# An antibody Fv against YmgB/AriR, mutation by mutation

An asparagine in a loop just past a helix marks this site on the biofilm development protein YmgB/AriR, from the Rhizobium/Agrobacterium group. Every structure and outcome here is computed by a model, plausible but not checked by experiment.

Target sequence: MIRSVLSRQDIYLDSNDLGICQQALDAILVEMDIANNSEEAERAAAIIVQLYQQGIHDERQLFMLASADCGRIRRGTN

Starting Fv: VH: QVQLVQSGAEVKKPGASVKVSCKAFGYGIDSLAIHWVRQAPGQGLEWVGWIGPYNGSTRYAQKFQGRVTMTRDTSISTAYMELSRLRSDDTAVYYCARIPLNEYNDVGSWGQGTMVTVSS VL: DIQMTQSPSSVSASVGDRVTIACQASQYINYYLNWYQQRPGKAPQLLIYAADNLGSGVPSRFSGSGSGTDFTLTINSLQPEDFATYYCQQAARTPLTFGGGTKLEIK

Computed backbone of the complex, before any changes:
């Protein structure tokens, strides 16, 4: 998911940066009970990468900000 | 490297509650999801639920909803599972565990298990 | 809920044999499938995660394969310590679910 977002957006992150993003994503998937390979997981990955590129490199901060954005997007559509 | 150590065996009567602890060593639990899995004697494995990192959000399997509560105390790196209104068919070994959810996390540590026996 | 079906439920084999164990999911789970070994009286131990990744410290005679709904655990050149019960477990969505287990016994 993070790697696929990076490839689509032509973004390079080294292994440390990638690890931080992956850990934040894993935490989001658990927090919001998002299935792997879902559209919601892909969107969460994109949000995390966006926040990282904006200078937010702390895993806990990534989690808090990304989960707030994912909460706005996640709603029952029936 | 993460080691999970659980509280000791418990014998309970029907209708009582049990609270099992799971202490993590080598890593703080604030950033960890902790799963609980049980195994009745001679039976397979059954997922009970999880408590998530940071916010400590919980998810329970439907059959335990309303009877199980998962909590944690990050200051002592300990997770808890409490099961109420115990029945004889709740007799099982209860494990806390780290479970890989994808290819990026290879940690799969399990506690040693806590035997909970429910009998008259 | 995603049901996991293992086959066979038990198998007898000799030291040095090659054994395969099958696991089938009731729904598409991509590669989000783990394998565990459980020796009698012990907690399960991770063998394989994400279908084909070897767990830390796991001998290379263990391997996993498959994706989608059909998965296989293979044990090459069976050793005495490999006689145990093996479980598959899907990690695609909650509730997380396990196969019924495969008991590997010495012939």

Numbering is sequential along each chain. Binder residues carry H: or L: for the heavy or light chain, and target residues have no prefix.

That asparagine, Asn36, meets both antibody chains, while the heavy chain also covers the helical surface around Ala27, Val30 and Phe63. Each mutant is made from the current lead and compared with it, beginning with the starting Fv.

## The Asn36 loop and the Val30 patch

What does L:Y32R do in CDR-L1? Predicted affinity falls. L:Tyr32 rests against Asn36 and Asn37, and the mutant has no reliable pose. A long, positively charged side chain may sit poorly beside these neutral amides.

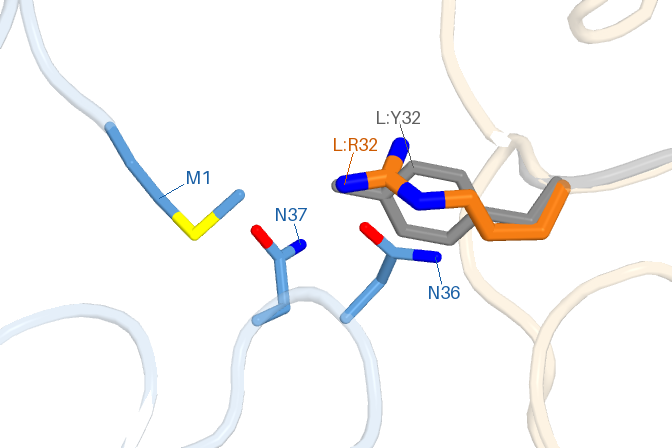
L:Y32R is laid onto the earlier pose near Met1, Asn36 and Asn37, with the old side chain gray, the new one orange and target residues blue. Throughout, dashed lines are the polar contacts of just the one model drawn; the discussion ignores those that don't recur across predictions.

How does L:Y32F fare together with H:G52I in CDR-H2? The pair is predicted to bind more weakly. H:Gly52 only grazes Val30, and isoleucine may crowd that spot, while phenylalanine removes the hydroxyl from the ring beside Asn36 and Asn37. The new pose is uncertain, and neither mutation can be blamed alone.

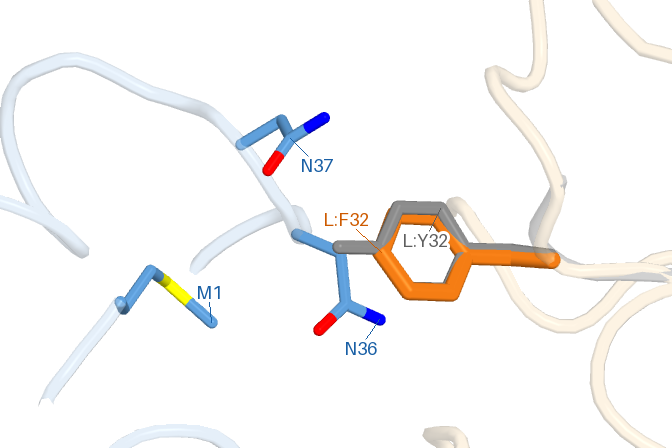
L:Y32F is overlaid on the earlier pose beside Met1, Asn36 and Asn37.

What if H:A33H in CDR-H1 joins L:R93M in CDR-L3? Predicted affinity is lower. In the current lead, H:Ala33 lies against Val30 and L:Arg93 against Ala35. Histidine may be too large for alanine's space, but the mutant cannot be placed with confidence and the two effects are not separated.

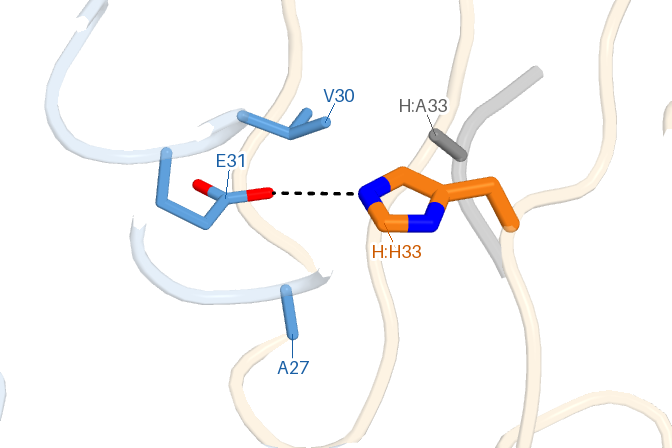
H:A33H is shown with Ala27, Val30 and Glu31.

What comes of a smaller aromatic ring in CDR-H2, through H:W50F? This mutant is predicted to bind more weakly. H:Trp50 presses on Val30, and although the new contacts are unresolved, phenylalanine plausibly covers that nonpolar side chain less well than the broad indole.

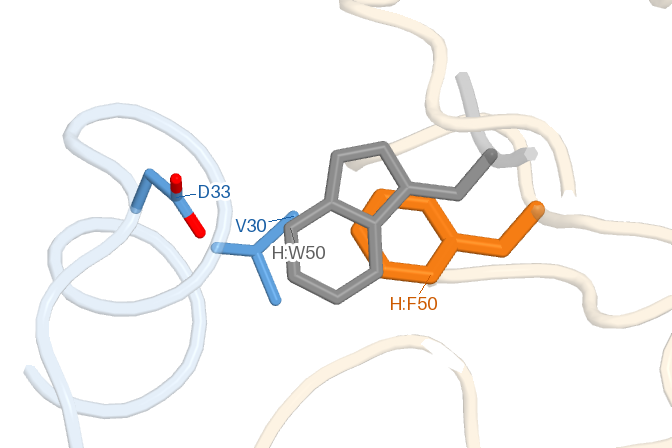
H:W50F appears beside Val30 and Asp33.

## Around Glu31, Asp33 and Phe63

What happens when two polar side chains turn nonpolar, with H:N55M and L:T94V? Predicted affinity barely moves, and the pair is not kept. H:Met55 still lies against Glu31 and Phe63 but lacks the asparagine's hydrogen bond to Glu31. L:Val94 only brushes Asp33, where threonine both packs and hydrogen-bonds. These bonds seem to add little, unless the mutations offset each other.

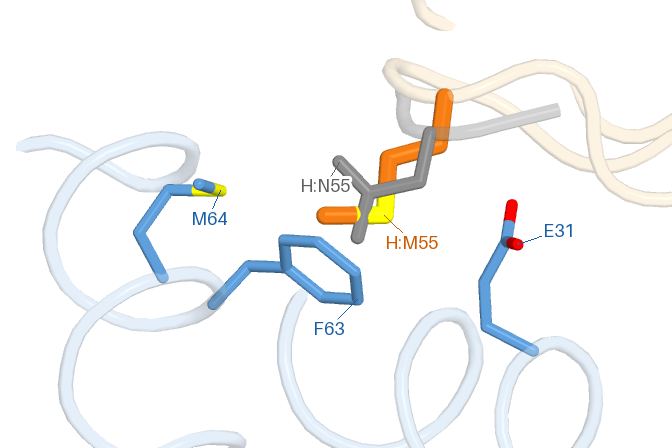
H:N55M is drawn with Glu31, Phe63 and Met64.

And a charge reversal, H:R59D? Predicted affinity falls. H:Arg59 lies along Asp33 and forms a salt bridge with it, whereas the mutant finds no dependable pose. Aspartate would set one negative charge against another, probably turning attraction into repulsion.

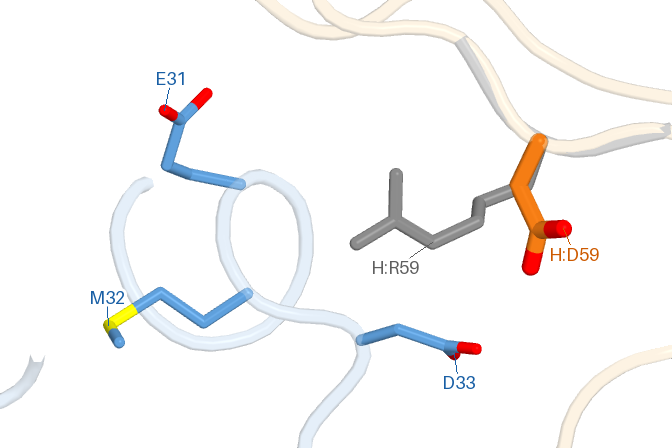
H:R59D is laid onto the earlier pose near Glu31, Met32 and Asp33.

What follows when H:W50I and H:Y54K replace two aromatic residues at once? The mutant is predicted to bind more weakly. H:Trp50 covers Val30, while H:Tyr54 nestles against Ala27, Arg60 and Phe63 and hydrogen-bonds to Glu59. With the new arrangement uncertain, the cause could be lost packing, a lysine close to Arg60, or both.

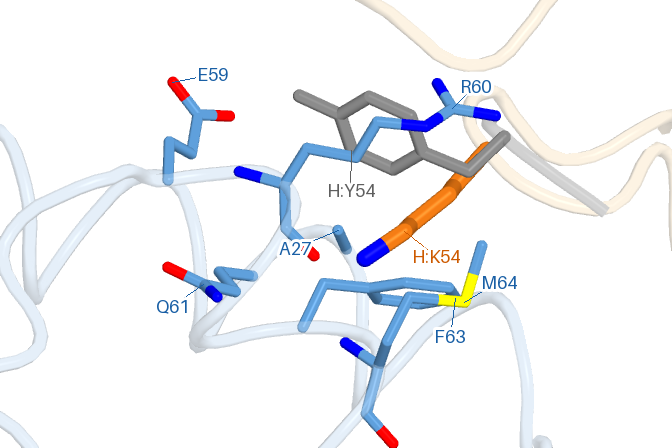
H:Y54K is overlaid on the earlier pose among Ala27, Glu59, Arg60 and Phe63.

How about a negative charge there, with H:Y54E alone? Predicted affinity is lower. Glutamate might in principle pair with Arg60, but no trustworthy pose emerges. The tyrosine's seat against Ala27 and Phe63 is largely nonpolar, and burying a charge there is likely to be costly.

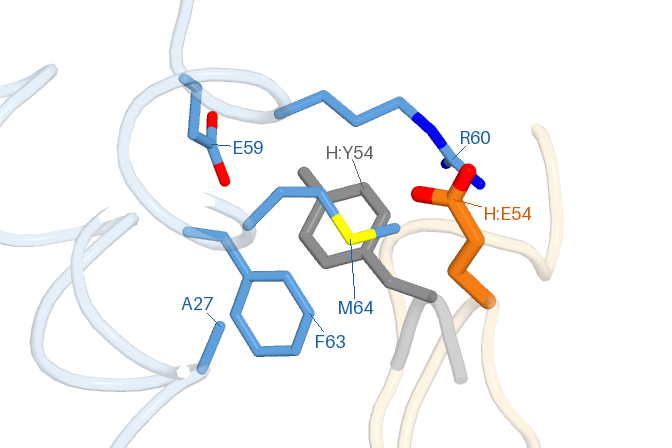
H:Y54E is placed on the earlier pose with Ala27, Glu59, Arg60 and Phe63.

What does H:S57Y do, further along CDR-H2? Predicted affinity falls, so the starting Fv remains the current lead. H:Ser57 hydrogen-bonds to Glu31. The mutant's contacts are unclear, but tyrosine carries its hydroxyl much further out and may be too bulky to make the same bond.

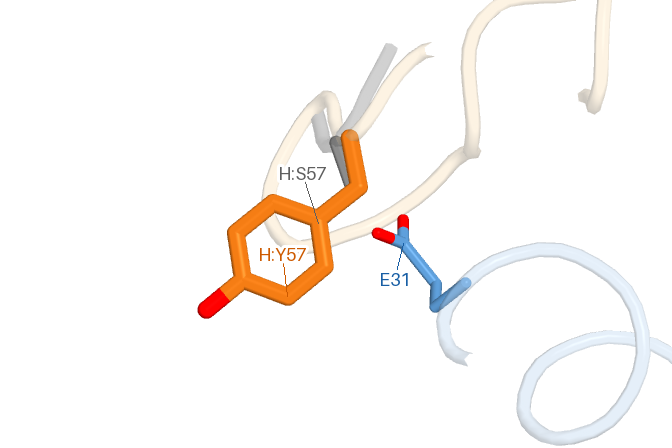
H:S57Y is shown next to Glu31.

## The helical face from Gln23 to Glu31

What is the effect of H:L32Y in CDR-H1? Predicted affinity rises sharply, and this mutant becomes the current lead. H:Leu32 has no lasting contact with the target, whereas tyrosine leans on Gln23 and hydrogen-bonds to it. Backbone hydrogen bonds also appear from H:Ser31 to Gln23 and from H:Tyr54 and H:Asn55 to Glu31, although H:Pro53 loses its packing against Val30. Such scattered changes suggest that the ring helps seat the heavy-chain loops on the helix.

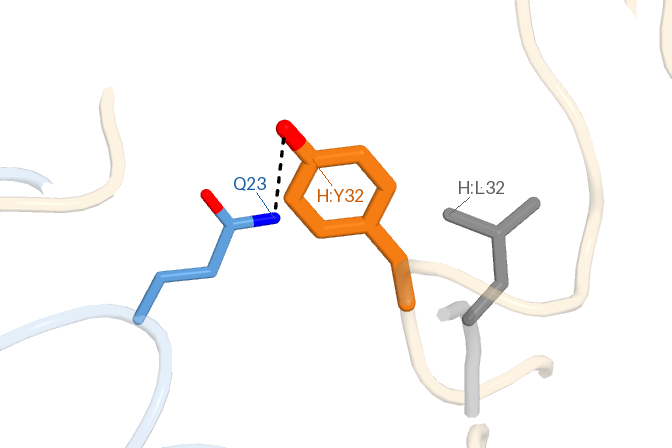
H:L32Y is drawn beside Gln23.

What does H:N55L change? Predicted affinity stays about level, and asparagine is retained. Leucine keeps both the backbone hydrogen bond to Glu31 and the packing against Glu31 and Phe63. As methionine suggests earlier, the side-chain amide appears dispensable.

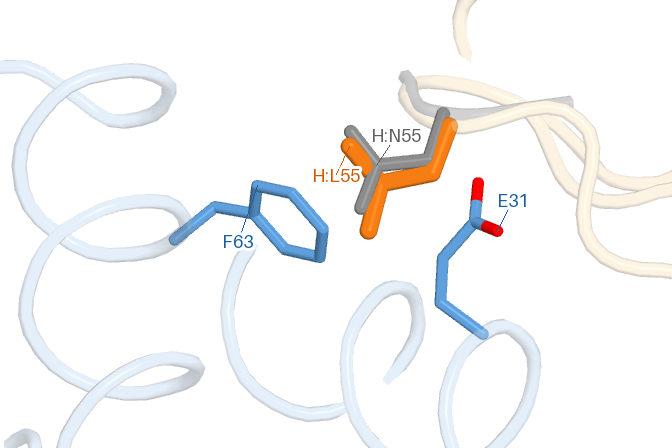
H:N55L appears with Glu31 and Phe63.

## The light-chain loops and CDR-H3

How does a short side chain fare in CDR-L1, with L:Y32T? The mutant is predicted to bind about as tightly, and it is not carried forward. Threonine rests against Asn36 just as tyrosine does in the current lead, so this contact does not seem to need a ring.

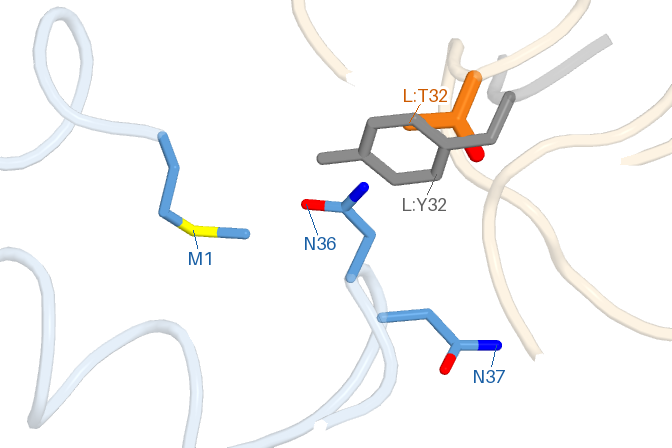
L:Y32T is shown with Met1, Asn36 and Asn37.

What about a longer side chain in CDR-L3, with L:A92Q? Predicted affinity is higher, making this the current lead. Alanine offers only a backbone-to-backbone hydrogen bond with Asn36. Glutamine keeps it, packs against Asn36 and adds a side-chain hydrogen bond to that residue's backbone. This polar grip on the loop apparently outweighs the loss of a backbone hydrogen bond from L:Tyr28 to Asn37.

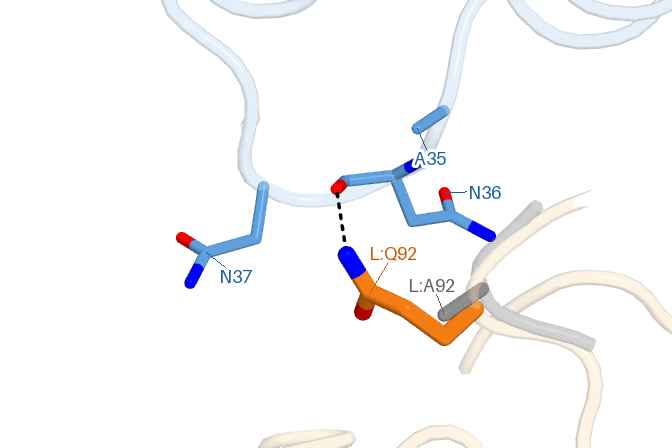
L:A92Q is drawn with Ala35, Asn36 and Asn37.

What does H:N102M bring to CDR-H3? Predicted affinity falls, and the mutation is dropped. H:Asn102 hydrogen-bonds to Asp26, while methionine merely lies against Leu25 and Asp26. L:Tyr32 also loses its packing against Asn37. The carboxylate of Asp26 probably prefers a hydrogen-bond donor to a nonpolar neighbor.

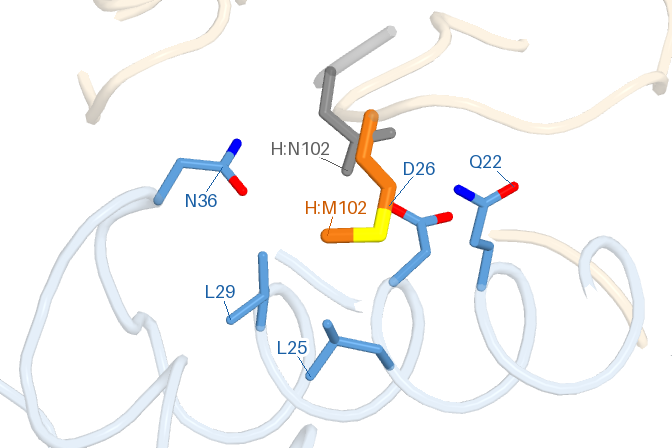
H:N102M appears among Gln22, Leu25, Asp26 and Leu29.

## The binder's tyrosines and their neighbors

Does removing a hydroxyl with H:Y32F matter? Predicted affinity is essentially unchanged, and tyrosine stays. In the current lead H:Tyr32 packs against Gln23, yet phenylalanine makes no steady target contact. Direct contact with Gln23 therefore does not explain the advantage over leucine, which may come from the ring shaping the loop.

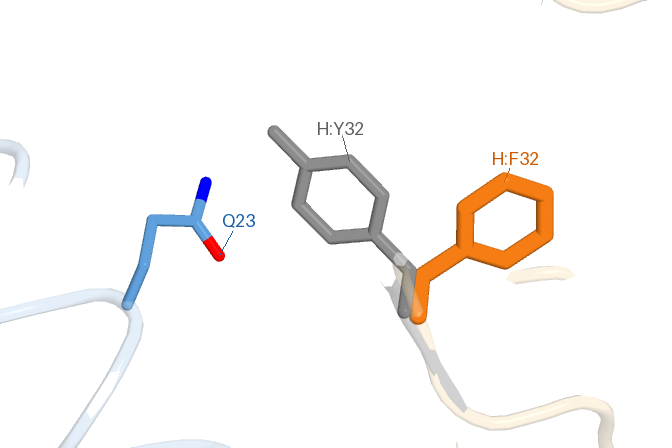
H:Y32F is shown beside Gln23.

What happens when L:Y32N is combined with L:Q92Y? The pair is predicted to bind far more weakly and is discarded. L:Tyr32 lies against Asn36 and Asn37, and L:Gln92 grips Asn36, but the mutant has no credible pose. A bulky ring at L:92 may crowd the loop, or changing both neighbors together may leave Asn36 unsupported.

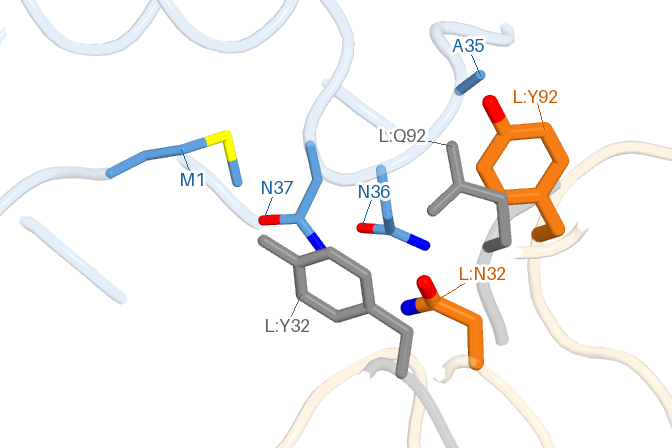
L:Q92Y and L:Y32N are drawn with Met1, Ala35, Asn36 and Asn37.

How does a flexible, uncharged side chain do in CDR-H2, with H:Y54M? Predicted affinity holds roughly steady, leaving the current lead in place. Methionine preserves the packing against Ala27, Arg60 and Phe63 and the backbone hydrogen bond to Glu31, and it also lies against Glu31 and Glu59. Set beside lysine and glutamate, it suggests that uncharged bulk matters more here than aromaticity.

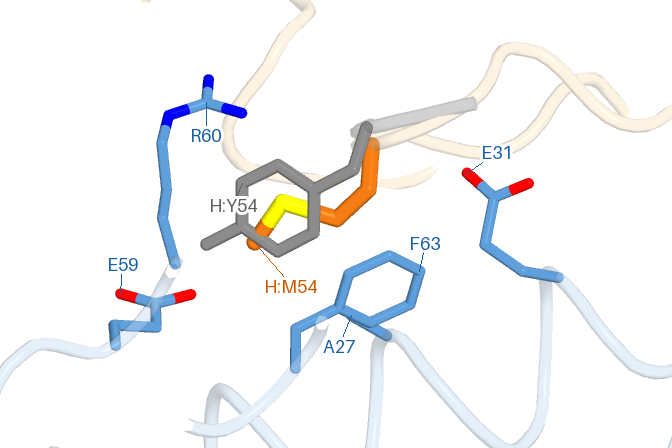
H:Y54M is shown among Ala27, Glu31, Glu59, Arg60 and Phe63.

What results from pairing H:I34M in CDR-H1 with L:Q92D? Predicted affinity rises, and both mutations enter the current lead. Neither residue at H:34 makes steady contact with the target. L:Asp92 keeps the backbone bond with Asn36, but its side chain gives up glutamine's contacts there and hydrogen-bonds to the backbone of Asn37. L:Arg93 now bonds to that backbone too, L:Tyr28 replaces L:Tyr32 against Asn37, and H:Pro53 regains Val30. The shorter aspartate may suit the loop, although an indirect contribution from H:Met34 cannot be excluded.

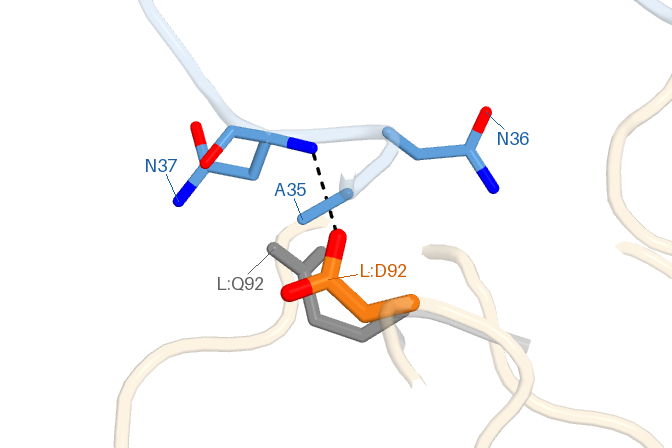
L:Q92D appears with Ala35, Asn36 and Asn37.

## The whole interface

The best design overall differs from the start by H:L32Y, H:I34M and L:A92D, and it is predicted to bind far more tightly.

Final Fv: VH: QVQLVQSGAEVKKPGASVKVSCKAFGYGIDSYAMHWVRQAPGQGLEWVGWIGPYNGSTRYAQKFQGRVTMTRDTSISTAYMELSRLRSDDTAVYYCARIPLNEYNDVGSWGQGTMVTVSS VL: DIQMTQSPSSVSASVGDRVTIACQASQYINYYLNWYQQRPGKAPQLLIYAADNLGSGVPSRFSGSGSGTDFTLTINSLQPEDFATYYCQQADRTPLTFGGGTKLEIK

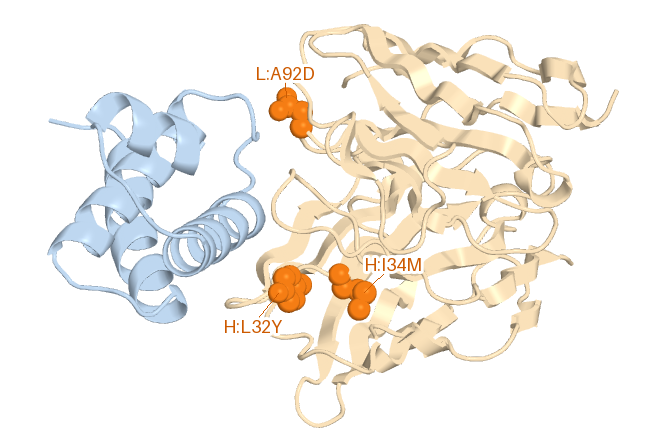
The final complex shows the target in pale blue, the binder in pale orange and the side chains that differ from the start as orange spheres.

Along the helices, the predictions favor an aromatic ring at H:32 near Gln23, tryptophan at H:50 over Val30, and a large uncharged side chain at H:54 against Ala27, Arg60 and Phe63. They also favor polar partners for the target's acidic residues: H:Asn102 for Asp26, the small H:Ser57 for Glu31 and the positive H:Arg59 for Asp33.

At the Asn36 loop, they favor a polar side chain at L:92 that reaches the target's backbone, either glutamine or, alongside H:Met34, aspartate. There is some freedom at H:55, which accepts leucine, and at L:32, which accepts threonine.

The predictions disfavor charge at H:54, an acid at H:59, a large ring at H:57, methionine at H:102 and arginine at L:32. Added bulk at H:33 or H:52 and tyrosine at L:92 also look risky, though that evidence comes only from paired mutations.